Engineer: Our nanobody covers a patch of centrosome-associated protein 350 where strands and loops present aromatic and aliphatic side chains, with lysines nearby.

The target sequence is: GSSGSSGVEHEQQVTESPSLASVPTADELFDFHIGDRVLIGNVQPGILRFKGETSFAKGFWAGVELDKPEGNNNGTYDGIAYFECKEKHGIFAPPQKISHIPENFDDYVDINEDEDSGPSSG

The starting nanobody is: QVQLQESGGGLVQAGDSLRLSCAASGRISSSYAMGWFRQAPGKEREFVAASGSSTYYADSVKGRFTISRNNAKNTVYLQMNSLKPEDTAVYYCVADEDSDAFYITGQTAIDYWGQGTQVTVSS

Folding the sequences together gives this model.
């Protein structure tokens, strides 16, 4: 015997609800804003021009316009424009490589090895 | 601070194989990405291979080179098969604490570099 429940259910097709099809990566640059002065690798200064997901790789990415032509793009990567800058000034880096520029900006032009923990002389 | 020491370079003939090693010491963990760049005479450094969350290869070496890693020894290896004169370069070991994104970011933001080992492939 079958359960005589007449489950007349219209198959409501919400098949085009891809709300999680591209799960957004958490904003790992939430303390940064477009236009901010930033350092890449604690060494190379630039301006944050892009933050978000990209088509060339998974994960959250920073796009930075470097002060010097030490990057590898002009804001376009793999055919997609994320921002615009002079050739070789653009670089994409993971958020872990991005930091705020201290007010002593000129001290980062050369690779400085200032260690904050140096003991005063004994 | 991380120190990288390459070995295994040398002179070989086209078609030969060679295996490079790079031992890392200092404050390194198995979570670091490690990999290889190379610089041919007169050219910029270029990405070769990386071992991190996955493995990545430059198109020019795919199918011929294999990166592998011994995490217990913090050592990365580059097995280079079917070598060509175009593979002649100084090969640099690299390590990065935060990311294996070398193939996107390039050389600019890599934390640590070795001193390089010369590989010369004669025809």
């Amino acid at each position: 015997g079958s359960s005589g429940s007449s489950g007349v259910e219209h198959e409501q097709q919400v098949t085009e609800s891809p709300s999680l099809a591209s799960v957004p990566t958490a904003d790992e640059l939430f303390d940064f804003h477009i236009g901010d002065r930033v350092l890449i690798g604690n060494v190379q200064p630039g301006i944050l021009r892009f933050k978000g997901e990209t088509s060339f790789a998974k994960g959250f990415w920073a796009g930075v316009e470097l002060d010097k032509p030490e990057g590898n793009n002009n804001g376009t990567y793999d055919g997609i424009a994320y921002f615009e800058c002079k050739e070789k000034h653009g670089i994409f880096a993971p958020p872990q490589k991005i930091s705020h520029i201290p007010e002593n900006f000129d001290d980062y032009v050369d690779i400085n090895e200032d260690e904050d923990s140096g003991p005063s002389s004994g | 601070q991380v120190q990288l020491q390459e070995s295994g370079g040398g002179l070989v003939q086209a078609g030969d194989s060679l295996r490079l090693s790079c031992a890392a010491s200092g404050r390194i963990s198995s979570s670091y990405a490690m990999g290889w760049f190379r610089q041919a005479p007169g050219k910029e450094r270029e990405f070769v291979a990386a071992s991190g969350s996955s493995t990545y290869y430059a198109d020019s070496v795919k199918g011929r080179f294999t990166i592998s890693r011994n995490n217990a020894k913090n050592t990365v290896y580059l097995q280079m098969n079917s070598l060509k004169p175009e593979d002649t370069a100084v090969y640099y070991c690299v390590a990065d604490e935060d990311s294996d994104a070398f193939y996107i970011t390039g050389q600019t933001a890599i934390d640590y570099w070795g001193q390089g080992t010369q590989v010369t492939v004669s025809s």

How do they meet?

Analyst: The structures and outcomes are all computed, so every change in binding is a prediction rather than a measurement. Numbering runs sequentially along each chain, without an antibody scheme. The binder's CDR3 loop makes nearly all the contacts, lying across target Phe56, Trp61, Tyr77 and Ile91 and forming salt bridges with target Lys97.

Engineer: What does G106I do in that loop?

Analyst: Binder Gly106 only grazes target Asn72. With isoleucine, predicted binding is reduced. The variant has no reliable placement on the target, so I can only infer that a branched side chain suits this part of the loop poorly.

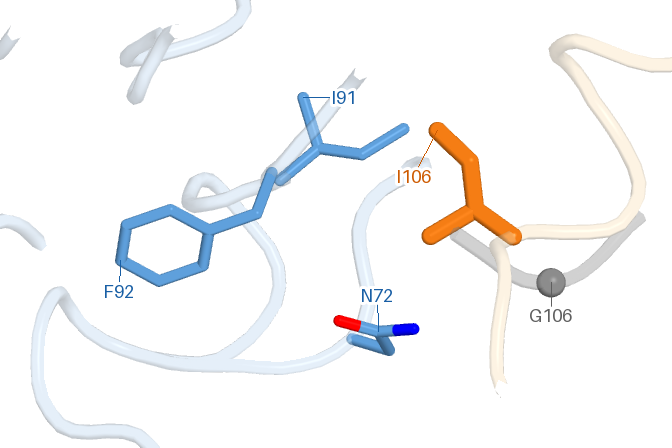
G106I is overlaid on the earlier pose, with the old residue gray, the new one orange, and target Asn72, Ile91 and Phe92 blue. In every panel, a dashed line is a polar contact in that particular model; a bond that most other predictions lack is treated as absent in the text.

Engineer: And Y103R?

Analyst: Binder Tyr103 brushes target Ala57 and Tyr77. Arginine is expected to hurt. No clear binding mode emerges, though a positive charge may be a poor substitute for a ring near the target's aromatics.

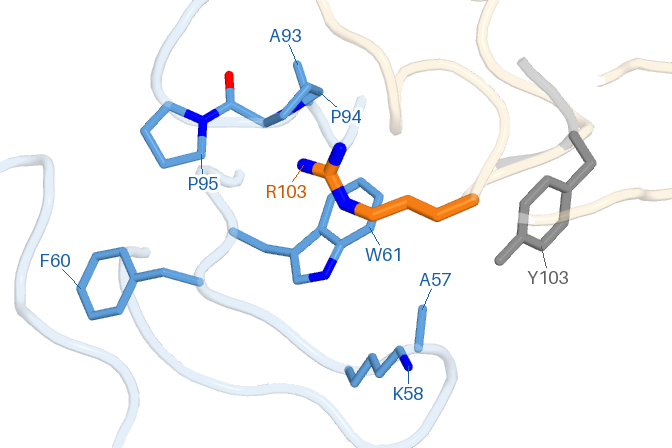
Y103R is overlaid on the earlier pose near target Ala57, Lys58, Phe60 and Trp61.

Engineer: What about D96W?

Analyst: Binder Asp96 forms a salt bridge with target Lys97. This mutation is predicted to destabilize the complex. Its new contacts are uncertain, but tryptophan cannot supply the charge that pairs with lysine.

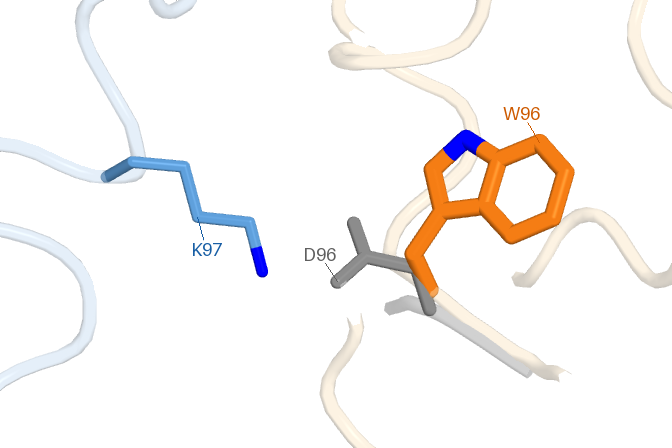
D96W is overlaid on the earlier pose beside target Lys97.

Engineer: How does D96Q compare with the starting design?

Analyst: It replaces the same partner of target Lys97, and is expected to reduce affinity. The variant cannot be placed with confidence. Since a bulky aromatic and a neutral amide both lose, the negative charge probably matters.

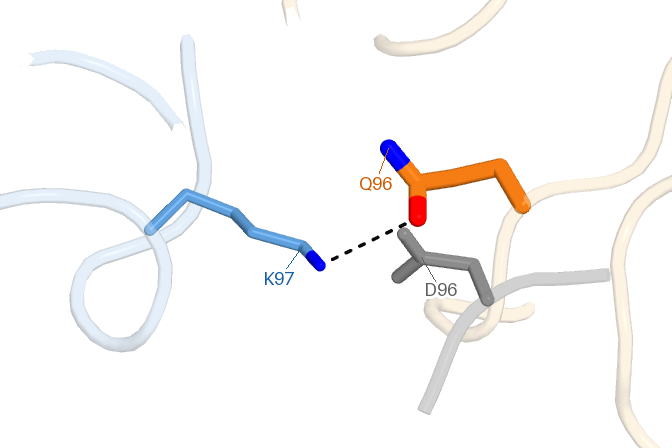
D96Q is shown with target Lys97.

Engineer: What happens with T105I+G106P+A109V?

Analyst: Binder Thr105 rests against target Ile91 and hydrogen-bonds with target Asn72 and the Phe92 backbone. Binder Gly106 grazes that Asn72, while binder Ala109 meets target Lys97 through packing and a backbone hydrogen bond. The variant is expected to be a much stronger binder and becomes the best design so far.

Ile105 now lies against target Trp61, Pro106 takes over target Ile91, and Val109 reaches target Ile40 while keeping the Lys97 contacts. Binder Tyr103 gains a hydrogen bond to the target's Phe56 backbone, and binder Thr108 leaves target Glu70 and Ile91 to bond with target Gln44. Better hydrophobic coverage and a stiffer loop are plausible reasons, but no single mutation can take the credit.

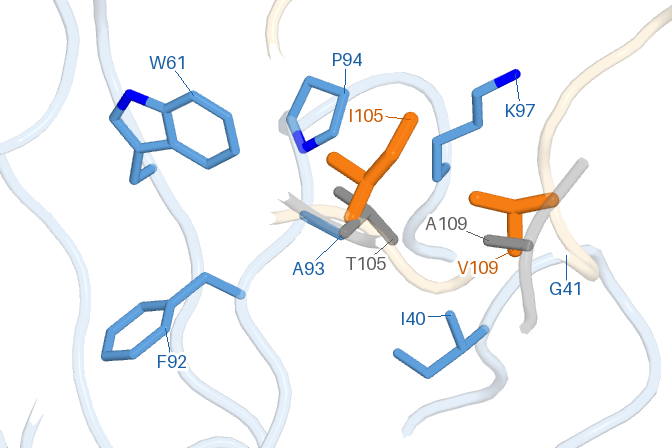
T105I and A109V are shown with target residues including Ile40, Trp61 and Lys97.

Engineer: Carrying those three forward, what does S99K do?

Analyst: Binder Ser99 sits against target Pro94. Predicted binding is sharply reduced with lysine, and no dependable pose remains. A long, positive side chain might be crowded there or repelled by target Lys97.

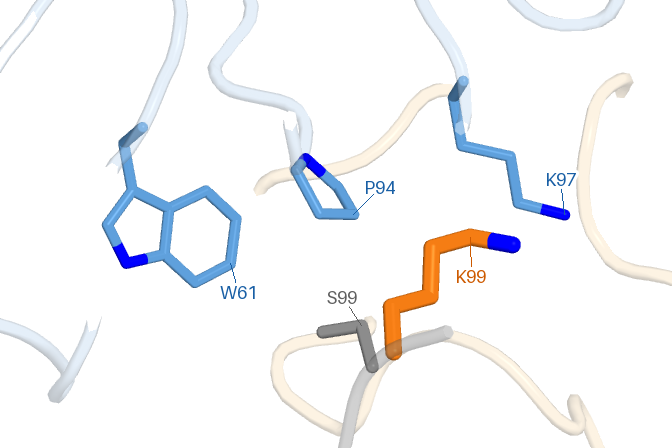
S99K is shown with target Trp61, Pro94 and Lys97.

Engineer: And P106L?

Analyst: Binder Pro106 contacts target Ile91. Leucine is expected to hurt badly, leaving the binding mode unresolved. It is hydrophobic too, which suggests that proline contributes through its shape or its restraint of the backbone.

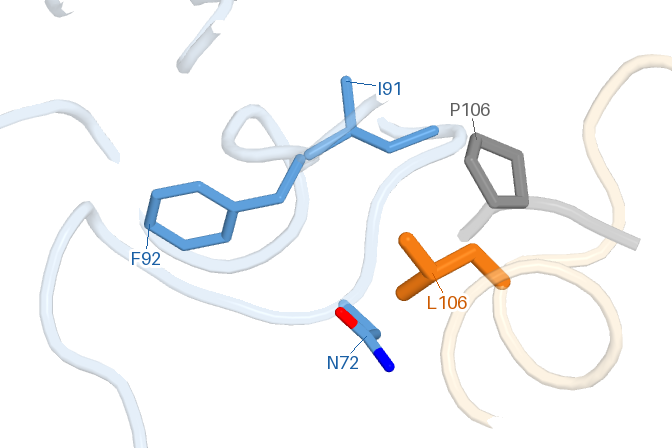
P106L is shown with target Asn72, Ile91 and Phe92.

Engineer: What about D96Q+I104L+T108L?

Analyst: Binder Asp96 pairs with target Lys97, and binder Thr108 bonds with target Gln44. Binder Ile104 nestles among target Phe56, Tyr77 and Phe92, its backbone bonded to target Asn72. The combination is predicted to destabilize the complex greatly, with no trustworthy contacts to read. D96Q is unfavorable alone in the starting design and may contribute here, but the leucines' effects cannot be separated.

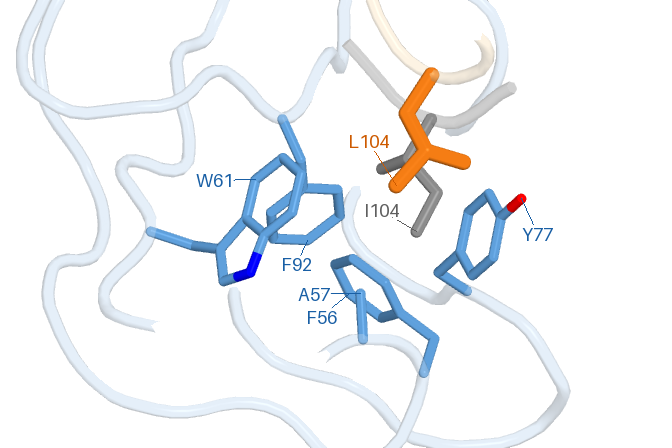
I104L is shown with target residues including Phe56, Trp61, Tyr77 and Phe92.

Engineer: How does Y56I+D98E+P106N fare?

Analyst: Binder Tyr56, in CDR2, has no persistent target contact. Binder Asp98 lies against target Gln96 and Lys97, forming a salt bridge with the latter, and binder Pro106 touches target Ile91. This variant is expected to be a far weaker binder, and its pose is uncertain. Losing proline could be enough, though the other mutations may share the blame.

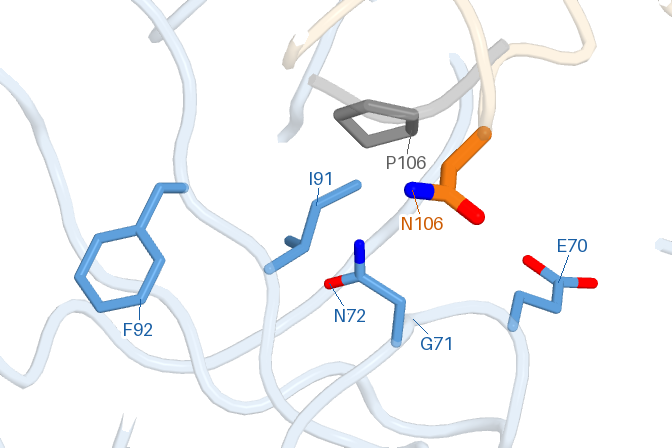
P106N is shown with target residues including Glu70, Asn72 and Ile91.

Engineer: And Y56K+P106G+V109A?

Analyst: This changes the noncontacting binder Tyr56 and restores two starting residues, replacing Pro106 at target Ile91 and Val109 at target Ile40 and Lys97. Predicted binding is greatly reduced against the best design so far.

Binder Lys56 finds no lasting partner, Gly106 only skims target Asn72, and Ala109 keeps target Lys97 but loses Ile40. Other contacts also revert: binder Thr108 returns to target Glu70 and Ile91, binder Tyr103 loses its hydrogen bond, and binder Glu44 regains a salt bridge with target Lys88. Ile105 apparently cannot sustain the newer arrangement alone.

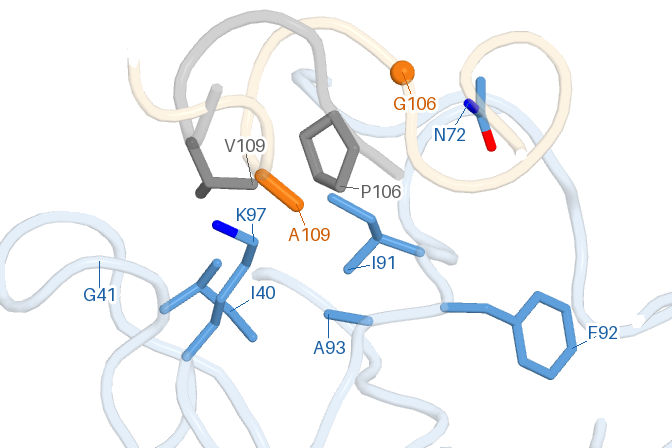
V109A and P106G are shown with target residues including Ile40, Asn72, Ile91 and Lys97.

Engineer: What does Y103W do?

Analyst: Binder Tyr103 hydrogen-bonds to the backbone of target Phe56. Tryptophan is expected to enhance affinity, making this the best design so far. Trp103 gives up that bond and only lightly touches target Asn72 and Tyr77, so the contacts do not explain the gain.

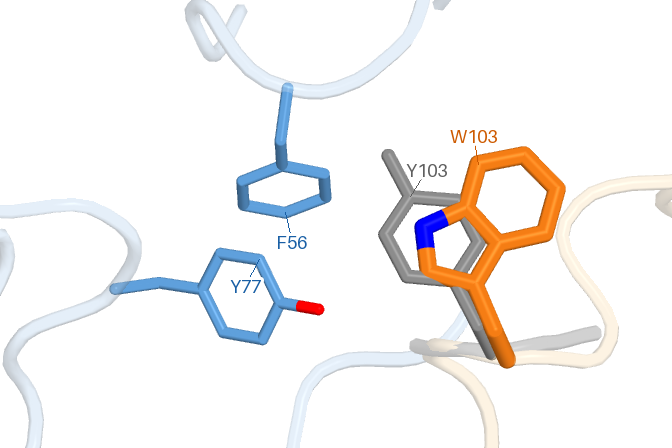
Y103W is shown with target Phe56 and Tyr77.

Engineer: With Trp103 kept, what about P106W?

Analyst: Binder Pro106 still rests on target Ile91. Tryptophan here is predicted to destabilize the complex severely. No convincing pose results, perhaps because the large ring cannot fit where the compact proline does.

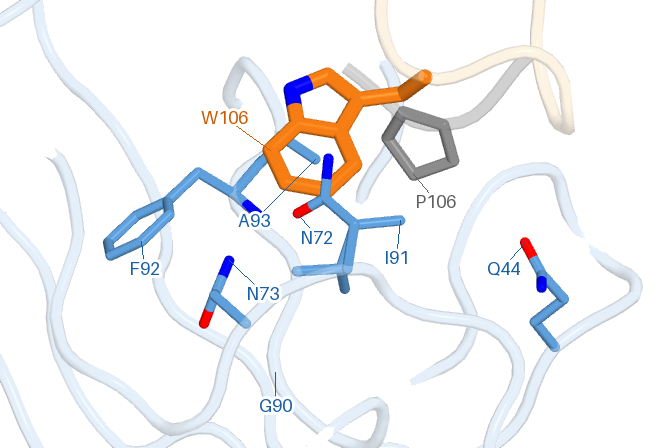
P106W is shown with target residues including Gln44, Asn72 and Ile91.

Engineer: And P106H?

Analyst: Histidine replaces the same proline against target Ile91, and predicted binding falls steeply. Its contacts cannot be assigned, but a smaller, more polar aromatic evidently offers no remedy, possibly because it leaves the backbone freer than proline does.

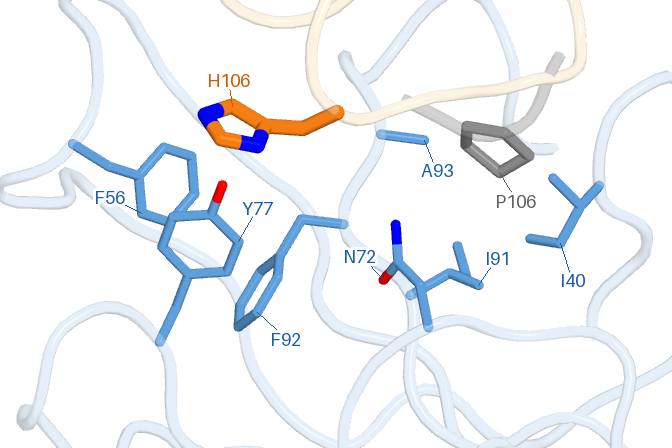
P106H is overlaid on the earlier pose near target Asn72, Tyr77, Ile91 and Phe92.

Engineer: What about P106I?

Analyst: This puts a branched aliphatic residue in place of the proline touching target Ile91. It is expected to reduce affinity greatly, again without a settled pose. Bulk alone seems an incomplete explanation, since the variant containing glycine also loses. Proline's constrained backbone fits the whole series better.

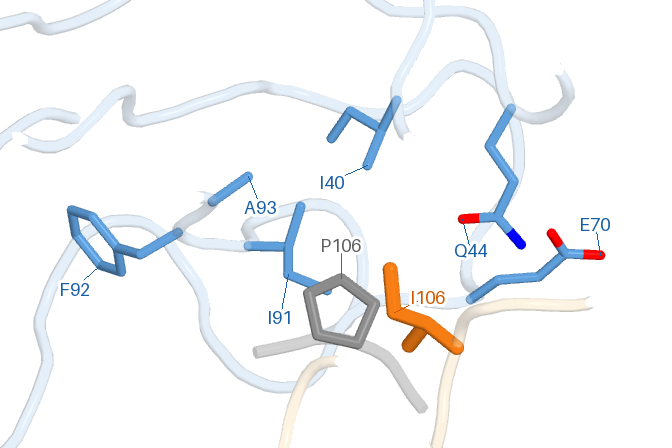
P106I is shown with target residues including Ile40, Gln44, Glu70 and Ile91.

Engineer: How does T108W fare?

Analyst: Binder Thr108 hydrogen-bonds with target Gln44. Predicted binding is improved, and the mutation is kept. The pose shifts, with Trp108 lying against target Ile40, Val43, Gln44 and Leu66 and bonding to the target's Glu70 backbone, while binder Val109 lets go of Ile40. The indole probably suits this spot because it can cover a broad nonpolar surface and still donate a hydrogen bond.

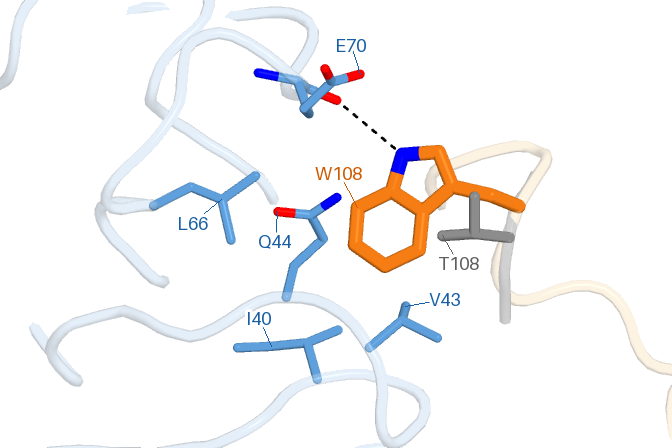
T108W is shown with target Ile40, Val43, Gln44, Leu66 and Glu70.

Engineer: Which design is best overall?

Analyst: The one carrying Y103W+T105I+G106P+T108W+A109V. It has a confidently modelled interface and is expected to be a much stronger binder than the start.

Its sequence is: QVQLQESGGGLVQAGDSLRLSCAASGRISSSYAMGWFRQAPGKEREFVAASGSSTYYADSVKGRFTISRNNAKNTVYLQMNSLKPEDTAVYYCVADEDSDAFWIIPQWVIDYWGQGTQVTVSS

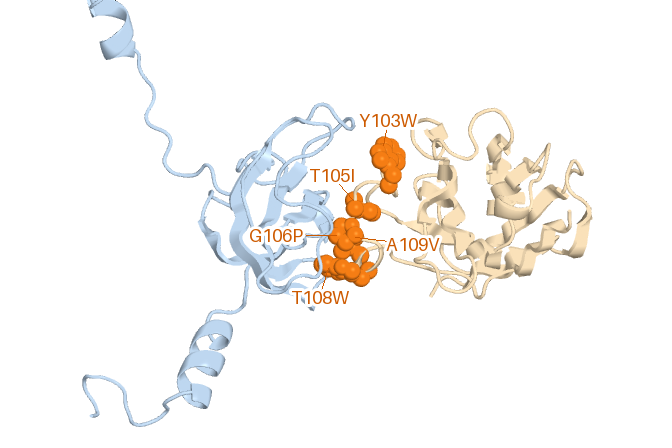
The final complex shows the target in pale blue and the binder in pale orange, with side chains that differ from the start as orange spheres.

Engineer: So what does this target want from a binder?

Analyst: The predictions favor a CDR3 that combines acidic residues with a shaped hydrophobic surface. Binder Asp96, Asp98 and Asp111 pair with target Lys97, which binder Val109 also holds through packing and a backbone bond. Binder Ile104 sits among target Phe56, Trp61 and Tyr77, with binder Ala101 and Ile105 also covering Trp61.

They favor proline at binder position 106 against target Ile91, and tryptophan at 108 over target Ile40, Val43 and Leu66. Tryptophan is also preferred at 103, for unclear reasons. They disfavor removing the binder's charge at 96, placing lysine at 99 or arginine at 103, and, most consistently, replacing Pro106, even with another hydrophobic residue.